# A nanobody against a filamentous hemagglutinin domain

The surface this nanobody covers is a largely hydrophobic stretch of β-strands and neighboring loops. It belongs to a filamentous hemagglutinin N-terminal domain-containing protein from Arcobacteraceae. All structures and outcomes here come from computation, not from experiment.

Target sequence: MFFNHEYKNQFRILKGGLVSLVVASNLYGAPTGGTVVSGTATINQNGNTTNINQSSNKAIINWQDFSIKSNETVNFNQPNANSITLNRVIGNEKSIIDGALNANGQVWLVNSNGVLFGKNAKVNTAGI

Starting nanobody, numbered sequentially rather than by an antibody scheme: QVQLVESGGGLVQAGDSLRLSCAASGRTFSTNAMGWFRQALGKEREFVAVILVPFDETYYTDSVKGRFTISRDNAKNTVYLQMNSLKPEDTAVYYCARIRRRPFVFNISSEDFVYWGQGTQVTVSS

Predicted structure:
């Protein structure tokens, strides 16, 4: 007797509309689980907008997940154009950038699972 | 405008150490990512190590972890590769490289490195 595909059981679980609730992870904002591990910054989410307000010239933020849906915006507000934010994704998901990422300095994103840009991506950084 | 000059290659025995240097001219060394790649005869160029200079964050290919260390000296605009416990498999031309300046830097891969040095030969005999 061999193992049946788990695939069929997952379809039954998904029929209850729970897929809609899982997809509602968009309600937590695009980037999730952010922790400032170096430098000084605050992370505030309001609706579909995530604001990272950095007061140090350099900061490192670890994230569980970092993606931006097409209707979402992530703003990096940094002290000046020479400022840098390093974003490290420590979770297991790709970063899908399909919305707006704005910054007045440099923004670095490192994800060992990959980074993909969608057709709706808008990346506006003024970093030197 | 960016020029990269490698030095420190040579012929050594297995188990020996070497330190490669990469002097970078011009520009904004302190706001960059710099790395080392190597190419063995008949093989494709492969990633070895990278340093995110502003943060001293380093990443290595698995085959060199624990043996190689990438570092930098901002006063000299120089990146180093300290290679310990060298193996014949480490024989290659070693290239220093630097990424293209971009408004957004993500997942640094070989395609992001657009400025290359001339290379320095490292030969490890058994």
């Amino acid at each position: 007797m061999f193992f049946n595909h788990e695939y069929k059981n997952q379809f039954r679980i998904l029929k209850g509309g729970l897929v809609s609730l899982v997809v509602a992870s968009n309600l937590y904002g695009a980037p999730t689980g952010g922790t400032v591990v170096s430098g000084t910054a605050t992370i505030n989410q309001n609706g579909n907008t995530t604001n990272i307000n950095q007061s140090s010239n350099k900061a490192i933020i670890n994230w569980q997940d970092f993606s931006i849906k097409s209707n979402e915006t992530v703003n990096f507000n940094q002290p000046n154009a020479n400022s840098i934010t390093l974003n490290r994704v420590i979770g297991n998901e790709k970063s899908i950038i399909d919305g707006a990422l704005n910054a007045n300095g440099q923004v670095w994103l490192v994800n060992s699972n990959g980074v993909l840009f969608g057709k709706n991506a808008k990346v506006n950084t003024a970093g030197i | 405008q960016v020029q990269l000059v490698e030095s420190g290659g040579g012929l050594v025995q297995a188990g020996d150490s070497l330190r490669l240097s990469c002097a970078a001219s011009g520009r904004t060394f302190s706001t960059n990512a710099m790395g080392w790649f190597r190419q063995a005869l008949g093989k494709e160029r492969e990633f070895v190590a990278v340093i995110l200079v502003p943060f001293d964050e380093t990443y290595y290919t698995d085959s060199v972890k624990g043996r190689f260390t990438i570092s930098r000296d901002n006063a000299k605009n120089t990146v180093y590769l300290q290679m310990n416990s060298l193996k014949p498999e480490d024989t290659a031309v070693y290239y220093c490289a630097r990424i293209r300046r971009r408004p957004f830097v993500f997942n640094i891969s070989s395609e992001d490195f657009v400025y290359w040095g001339q290379g320095t030969q490292v030969t490890v005999s058994s």

## The CDR3 contact with the strands

In the starting design, binder N107 hydrogen-bonds to the backbone of target L109 and N111 and rests against N111 and V115, while binder I108 grazes target W108. Are N107T and I108L together likely to make the binder stickier?

Yes, likely much stickier, and this mutant becomes the current lead. The binder repositions, with T107 against target V115 and F117, and L108 against target V110. Hydrophobic packing may outweigh the lost hydrogen bonds, though neither change can be credited alone.

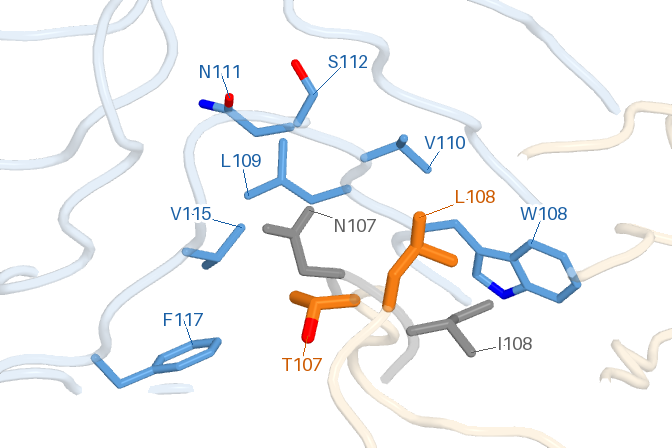
N107T and I108L near target V110, V115 and F117, with old side chains gray, new ones orange and target residues blue. Dashes in these pictures mark polar contacts in a single prediction; the description keeps to bonds found in a majority of the models.

## CDR1 and CDR2 around target W108

Binder N32, in CDR1, only brushes target W108. Is N32I predicted to sacrifice binding strength?

No, predicted strength is preserved, and the current lead stays. Isoleucine also just brushes the ring, probably too distant for its hydrophobicity to matter.

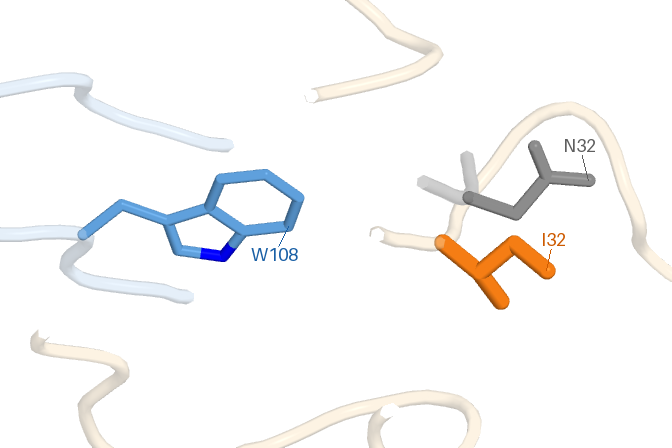
N32I beside target W108.

Binder F55, in CDR2, nestles among target K58, I60, I84, L86 and W108. Should we expect the target to be bound less tightly after F55W?

Yes, far less tightly in the model. Tryptophan keeps all those partners except K58, but neighboring binder P54 loses its backbone hydrogen bond to target K58 and its packing against I84 and W108. The larger ring seems to dislodge its neighbor.

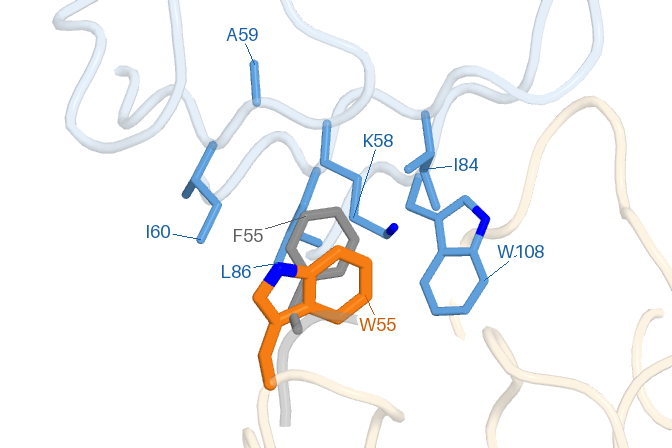
F55W among target K58, I60, I84, L86 and W108.

## CDR3 and the target's loops

Binder F104 lies against target A103, V123, N124 and T125 and pairs its backbone with target V107. By the best estimate, does F104R strengthen, weaken or preserve binding?

It strengthens binding, by this estimate, and joins the current lead. In a shifted pose, R104 makes a backbone hydrogen bond to target T125 and leans on I128. Binder R102 gains contact with target A81 and a backbone pairing with I128, while binder V105 reaches target V107. The gain may come from reseating the loop, since no new salt bridge appears.

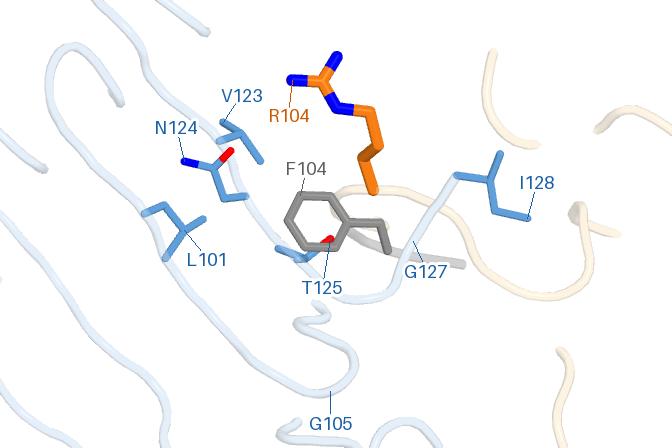
F104R near target V123, N124, T125 and I128.

Binder R100 has only a glancing contact with target I128. Is any binding benefit predicted from R100P?

None: it is a large predicted liability. Proline finds no lasting partner, the binder moves, and its R102 loses target A81, N82 and I128. Proline's restricted backbone probably distorts the loop.

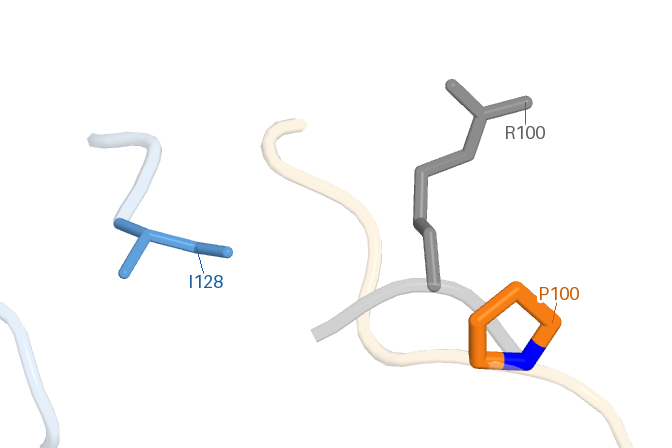
R100P near target I128.

Binder R102 touches target A81, hydrogen-bonds to N82 and pairs backbones with I128, while binder L108 rests on target V110. Are R102H and L108I likely to make the binder stickier?

No, stickiness is likely unchanged, and neither is kept. H102 retains the backbone pairing and hydrogen-bonds to target Q106 instead of N82. Binder I108 touches target F3 as well as V110. Each may be an adequate substitute, although opposing effects could cancel.

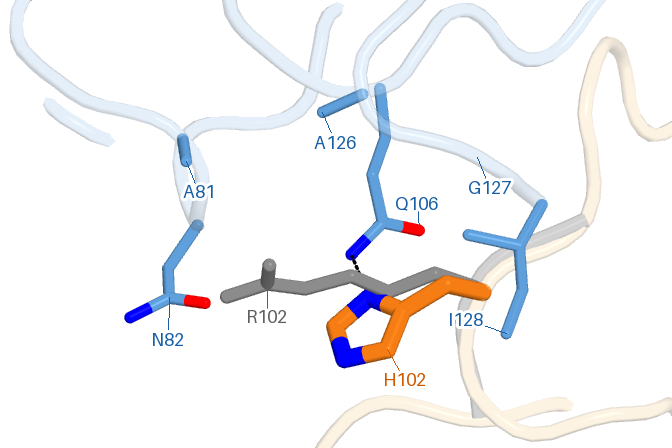
R102H near target A81, N82, Q106 and I128.

## CDR3 beside target V110 and V115

Binder T107 sits against target V115 and F117. Does T107I sacrifice modelled binding strength?

No, modelled strength holds, and the current lead keeps threonine. Isoleucine meets the same residues, suggesting that either β-branched side chain fits and that the hydroxyl is dispensable.

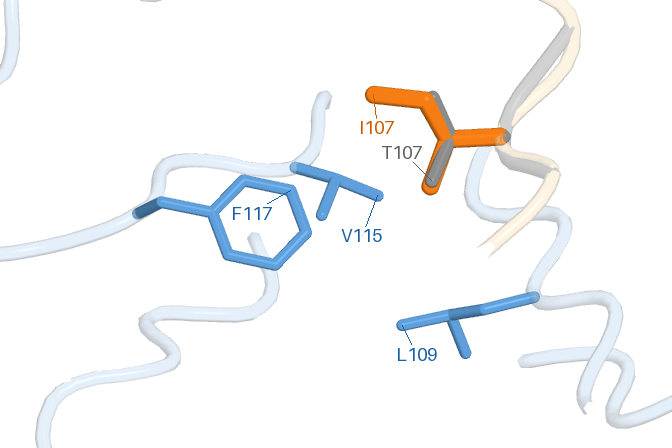
T107I beside target L109, V115 and F117.

Binder L108 makes a hydrophobic contact with target V110. Is the target expected to be held less tightly after L108N?

Yes, the predicted hold is looser. Asparagine still touches V110 and adds a hydrogen bond to the backbone of target N111. However, the pose changes: binder R102 loses target A81 and I128, and binder R104 loses its bond to target T125. The new polar contact apparently cannot repay these losses.

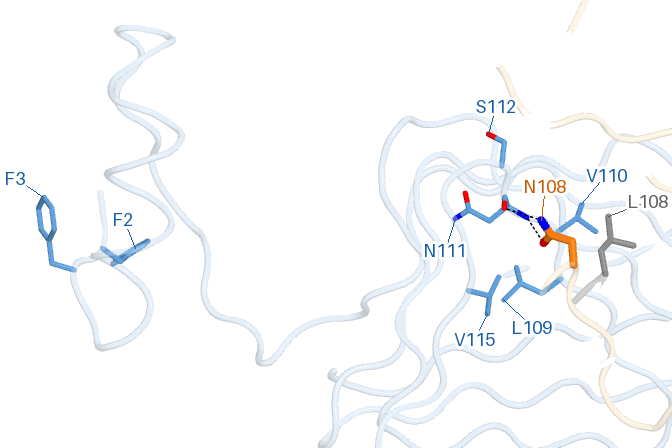
L108N near target V110, N111 and S112.

## The CDR2 patch

Binder F55 spans the aliphatic side chains of target I60, I84 and L86, along with K58 and W108. Would you estimate that F55Q strengthens, weakens or preserves binding?

It weakens binding greatly, by this estimate. Glutamine keeps only I84 and W108, and as the binder shifts, its P54 loses the bond to target K58. A flexible polar amide is probably a poor cover for this greasy patch.

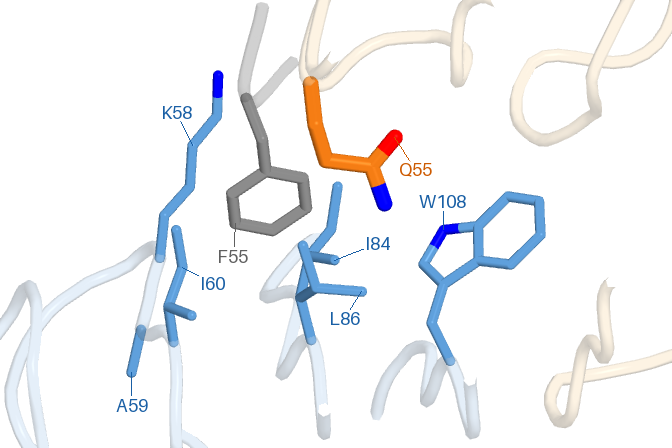
F55Q among target K58, I60, I84, L86 and W108.

F55L puts a smaller hydrophobic side chain on the same patch. Does the model find any binding benefit?

None, and the predicted cost is large. Leucine keeps target K58, L86 and W108 but misses I60 and I84, and binder P54 again loses its hydrogen bond. Hydrophobicity alone seems insufficient without the ring's size and shape.

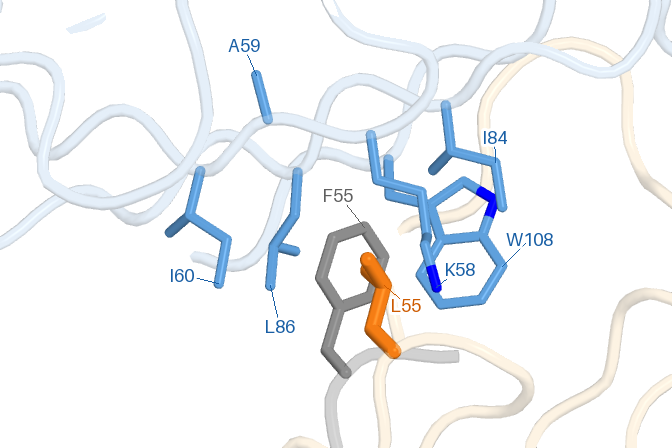
F55L among target K58, I60, I84, L86 and W108.

## The middle of CDR3

Binder R104 leans on target I128 and makes a backbone hydrogen bond to T125. Is R104G likely to make the binder stickier?

No, likely less sticky. Glycine keeps the bond but loses the packing. Binder R101 moves onto target I128, while binder R102 loses target A81, N82 and I128. Arginine's long side chain may steady an arrangement that flexible glycine cannot.

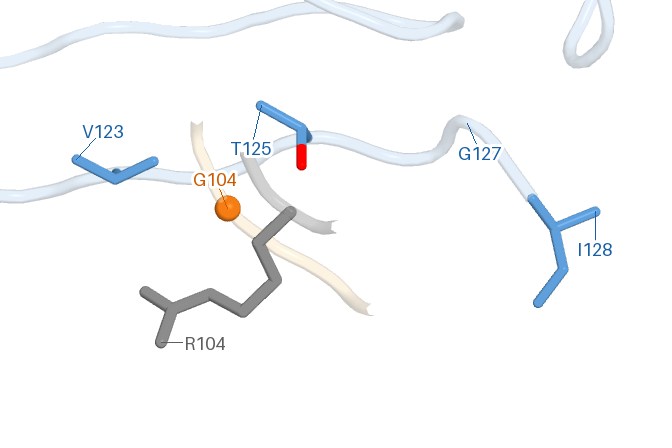
R104G near target T125, G127 and I128.

Binder V105 fits against target V107 and F117, whereas binder S110 has no consistent partner. Do V105S and S110H together sacrifice predicted strength?

Yes, a great deal of predicted strength is lost. S105 makes no stable contact, H110 merely skims target Q10 and F11, and binder F106 loses its backbone pairing with target V107. Removing valine's hydrophobic packing is the plausible cause, but the changes are not tested separately.

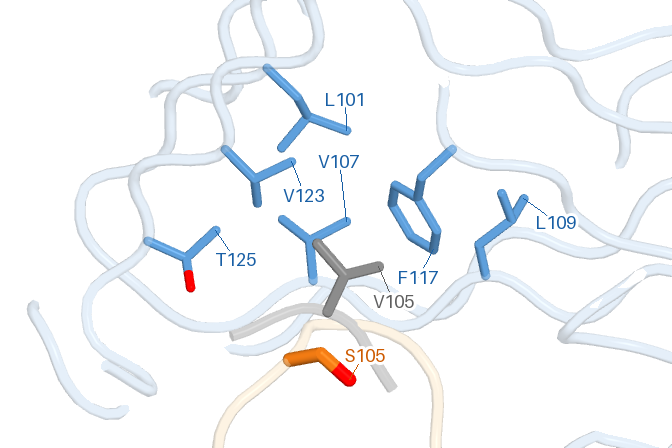
V105S near target V107, L109 and F117.

## CDR2 over target I60 and L86

F55G removes the binder side chain that touches target K58, I60, I84, L86 and W108. Will the modelled grip be looser?

Yes, the modelled grip is far looser. Glycine has no persistent contact, and binder P54 loses its bond to target K58. Binder E57 settles against target I60 and L86, apparently a poor replacement for the ring.

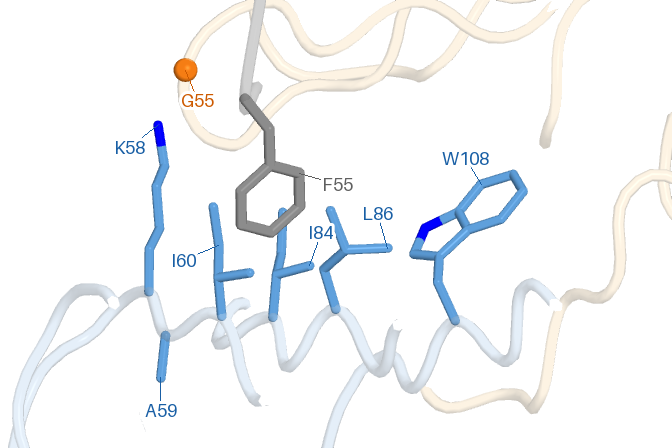
F55G among target K58, I60, I84, L86 and W108.

## CDR3 near target N82 and I128

Binder R102 engages target A81, N82 and I128, while binder S110 remains unengaged. By the best estimate, do R102K and S110E strengthen, weaken or preserve binding?

They preserve it, by this estimate, and are not carried forward. K102 keeps only the backbone pairing with target I128, and E110 finds no regular partner. As with histidine, the backbone at 102 appears to matter more than the side chain.

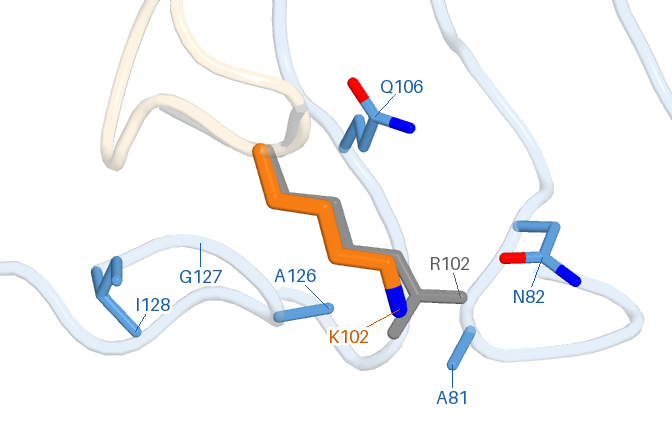
R102K near target A81, N82 and I128.

Binder P103 lightly brushes target Q106, T125 and G127. Is any binding benefit expected from P103R?

None: it is a severe predicted liability. Arginine gains no firm contact, and in the altered pose binder R102 and R104 lose their backbone bonds to target I128 and T125, respectively. Proline probably shapes the loop for its neighbors.

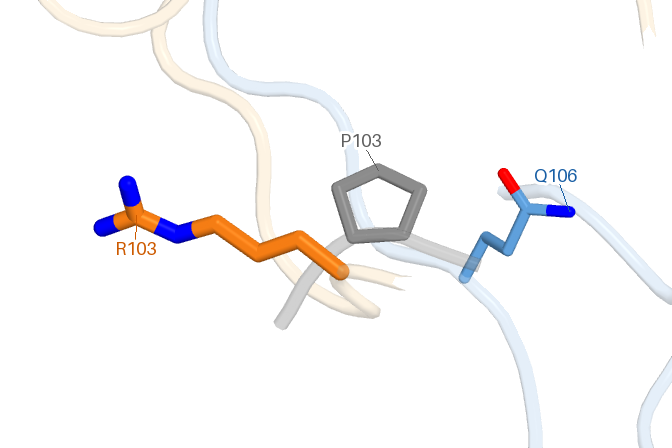
P103R near target Q106.

## The whole interface

The best design overall carries N107T, I108L and F104R. It is predicted to bind far better than the start, with a confidently modelled interface.

Final sequence: QVQLVESGGGLVQAGDSLRLSCAASGRTFSTNAMGWFRQALGKEREFVAVILVPFDETYYTDSVKGRFTISRDNAKNTVYLQMNSLKPEDTAVYYCARIRRRPRVFTLSSEDFVYWGQGTQVTVSS

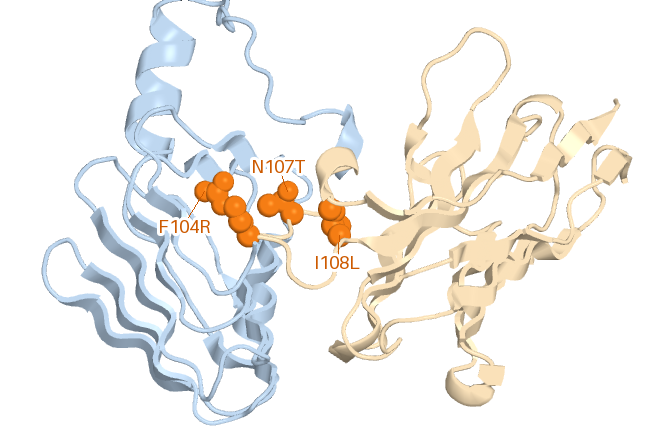
The final complex, with the target pale blue, the binder pale orange and the side chains changed by F104R, N107T and I108L as orange spheres.

In CDR2, the predictions favor phenylalanine at binder position 55 over larger, smaller or polar replacements. It covers target I60, I84, L86 and W108 with help from binder L52 and P54, while binder E57 forms a salt bridge with target R88.

In CDR3, they favor backbone pairing flanked by hydrophobic packing. Binder F106 pairs with target V107 and L109, supported by valine at binder position 105, threonine or isoleucine at 107, and an aliphatic residue at 108. Arginine is preferred at 104, while 102 appears to accept arginine, histidine or lysine, all of which keep the backbone bond to target I128.

The predictions argue against asparagine at binder position 108, glycine at 104 and, less certainly, serine at 105. They also disfavor adding proline at 100 or replacing it with arginine at 103, positions that scarcely meet the target but seem to set the loop's shape.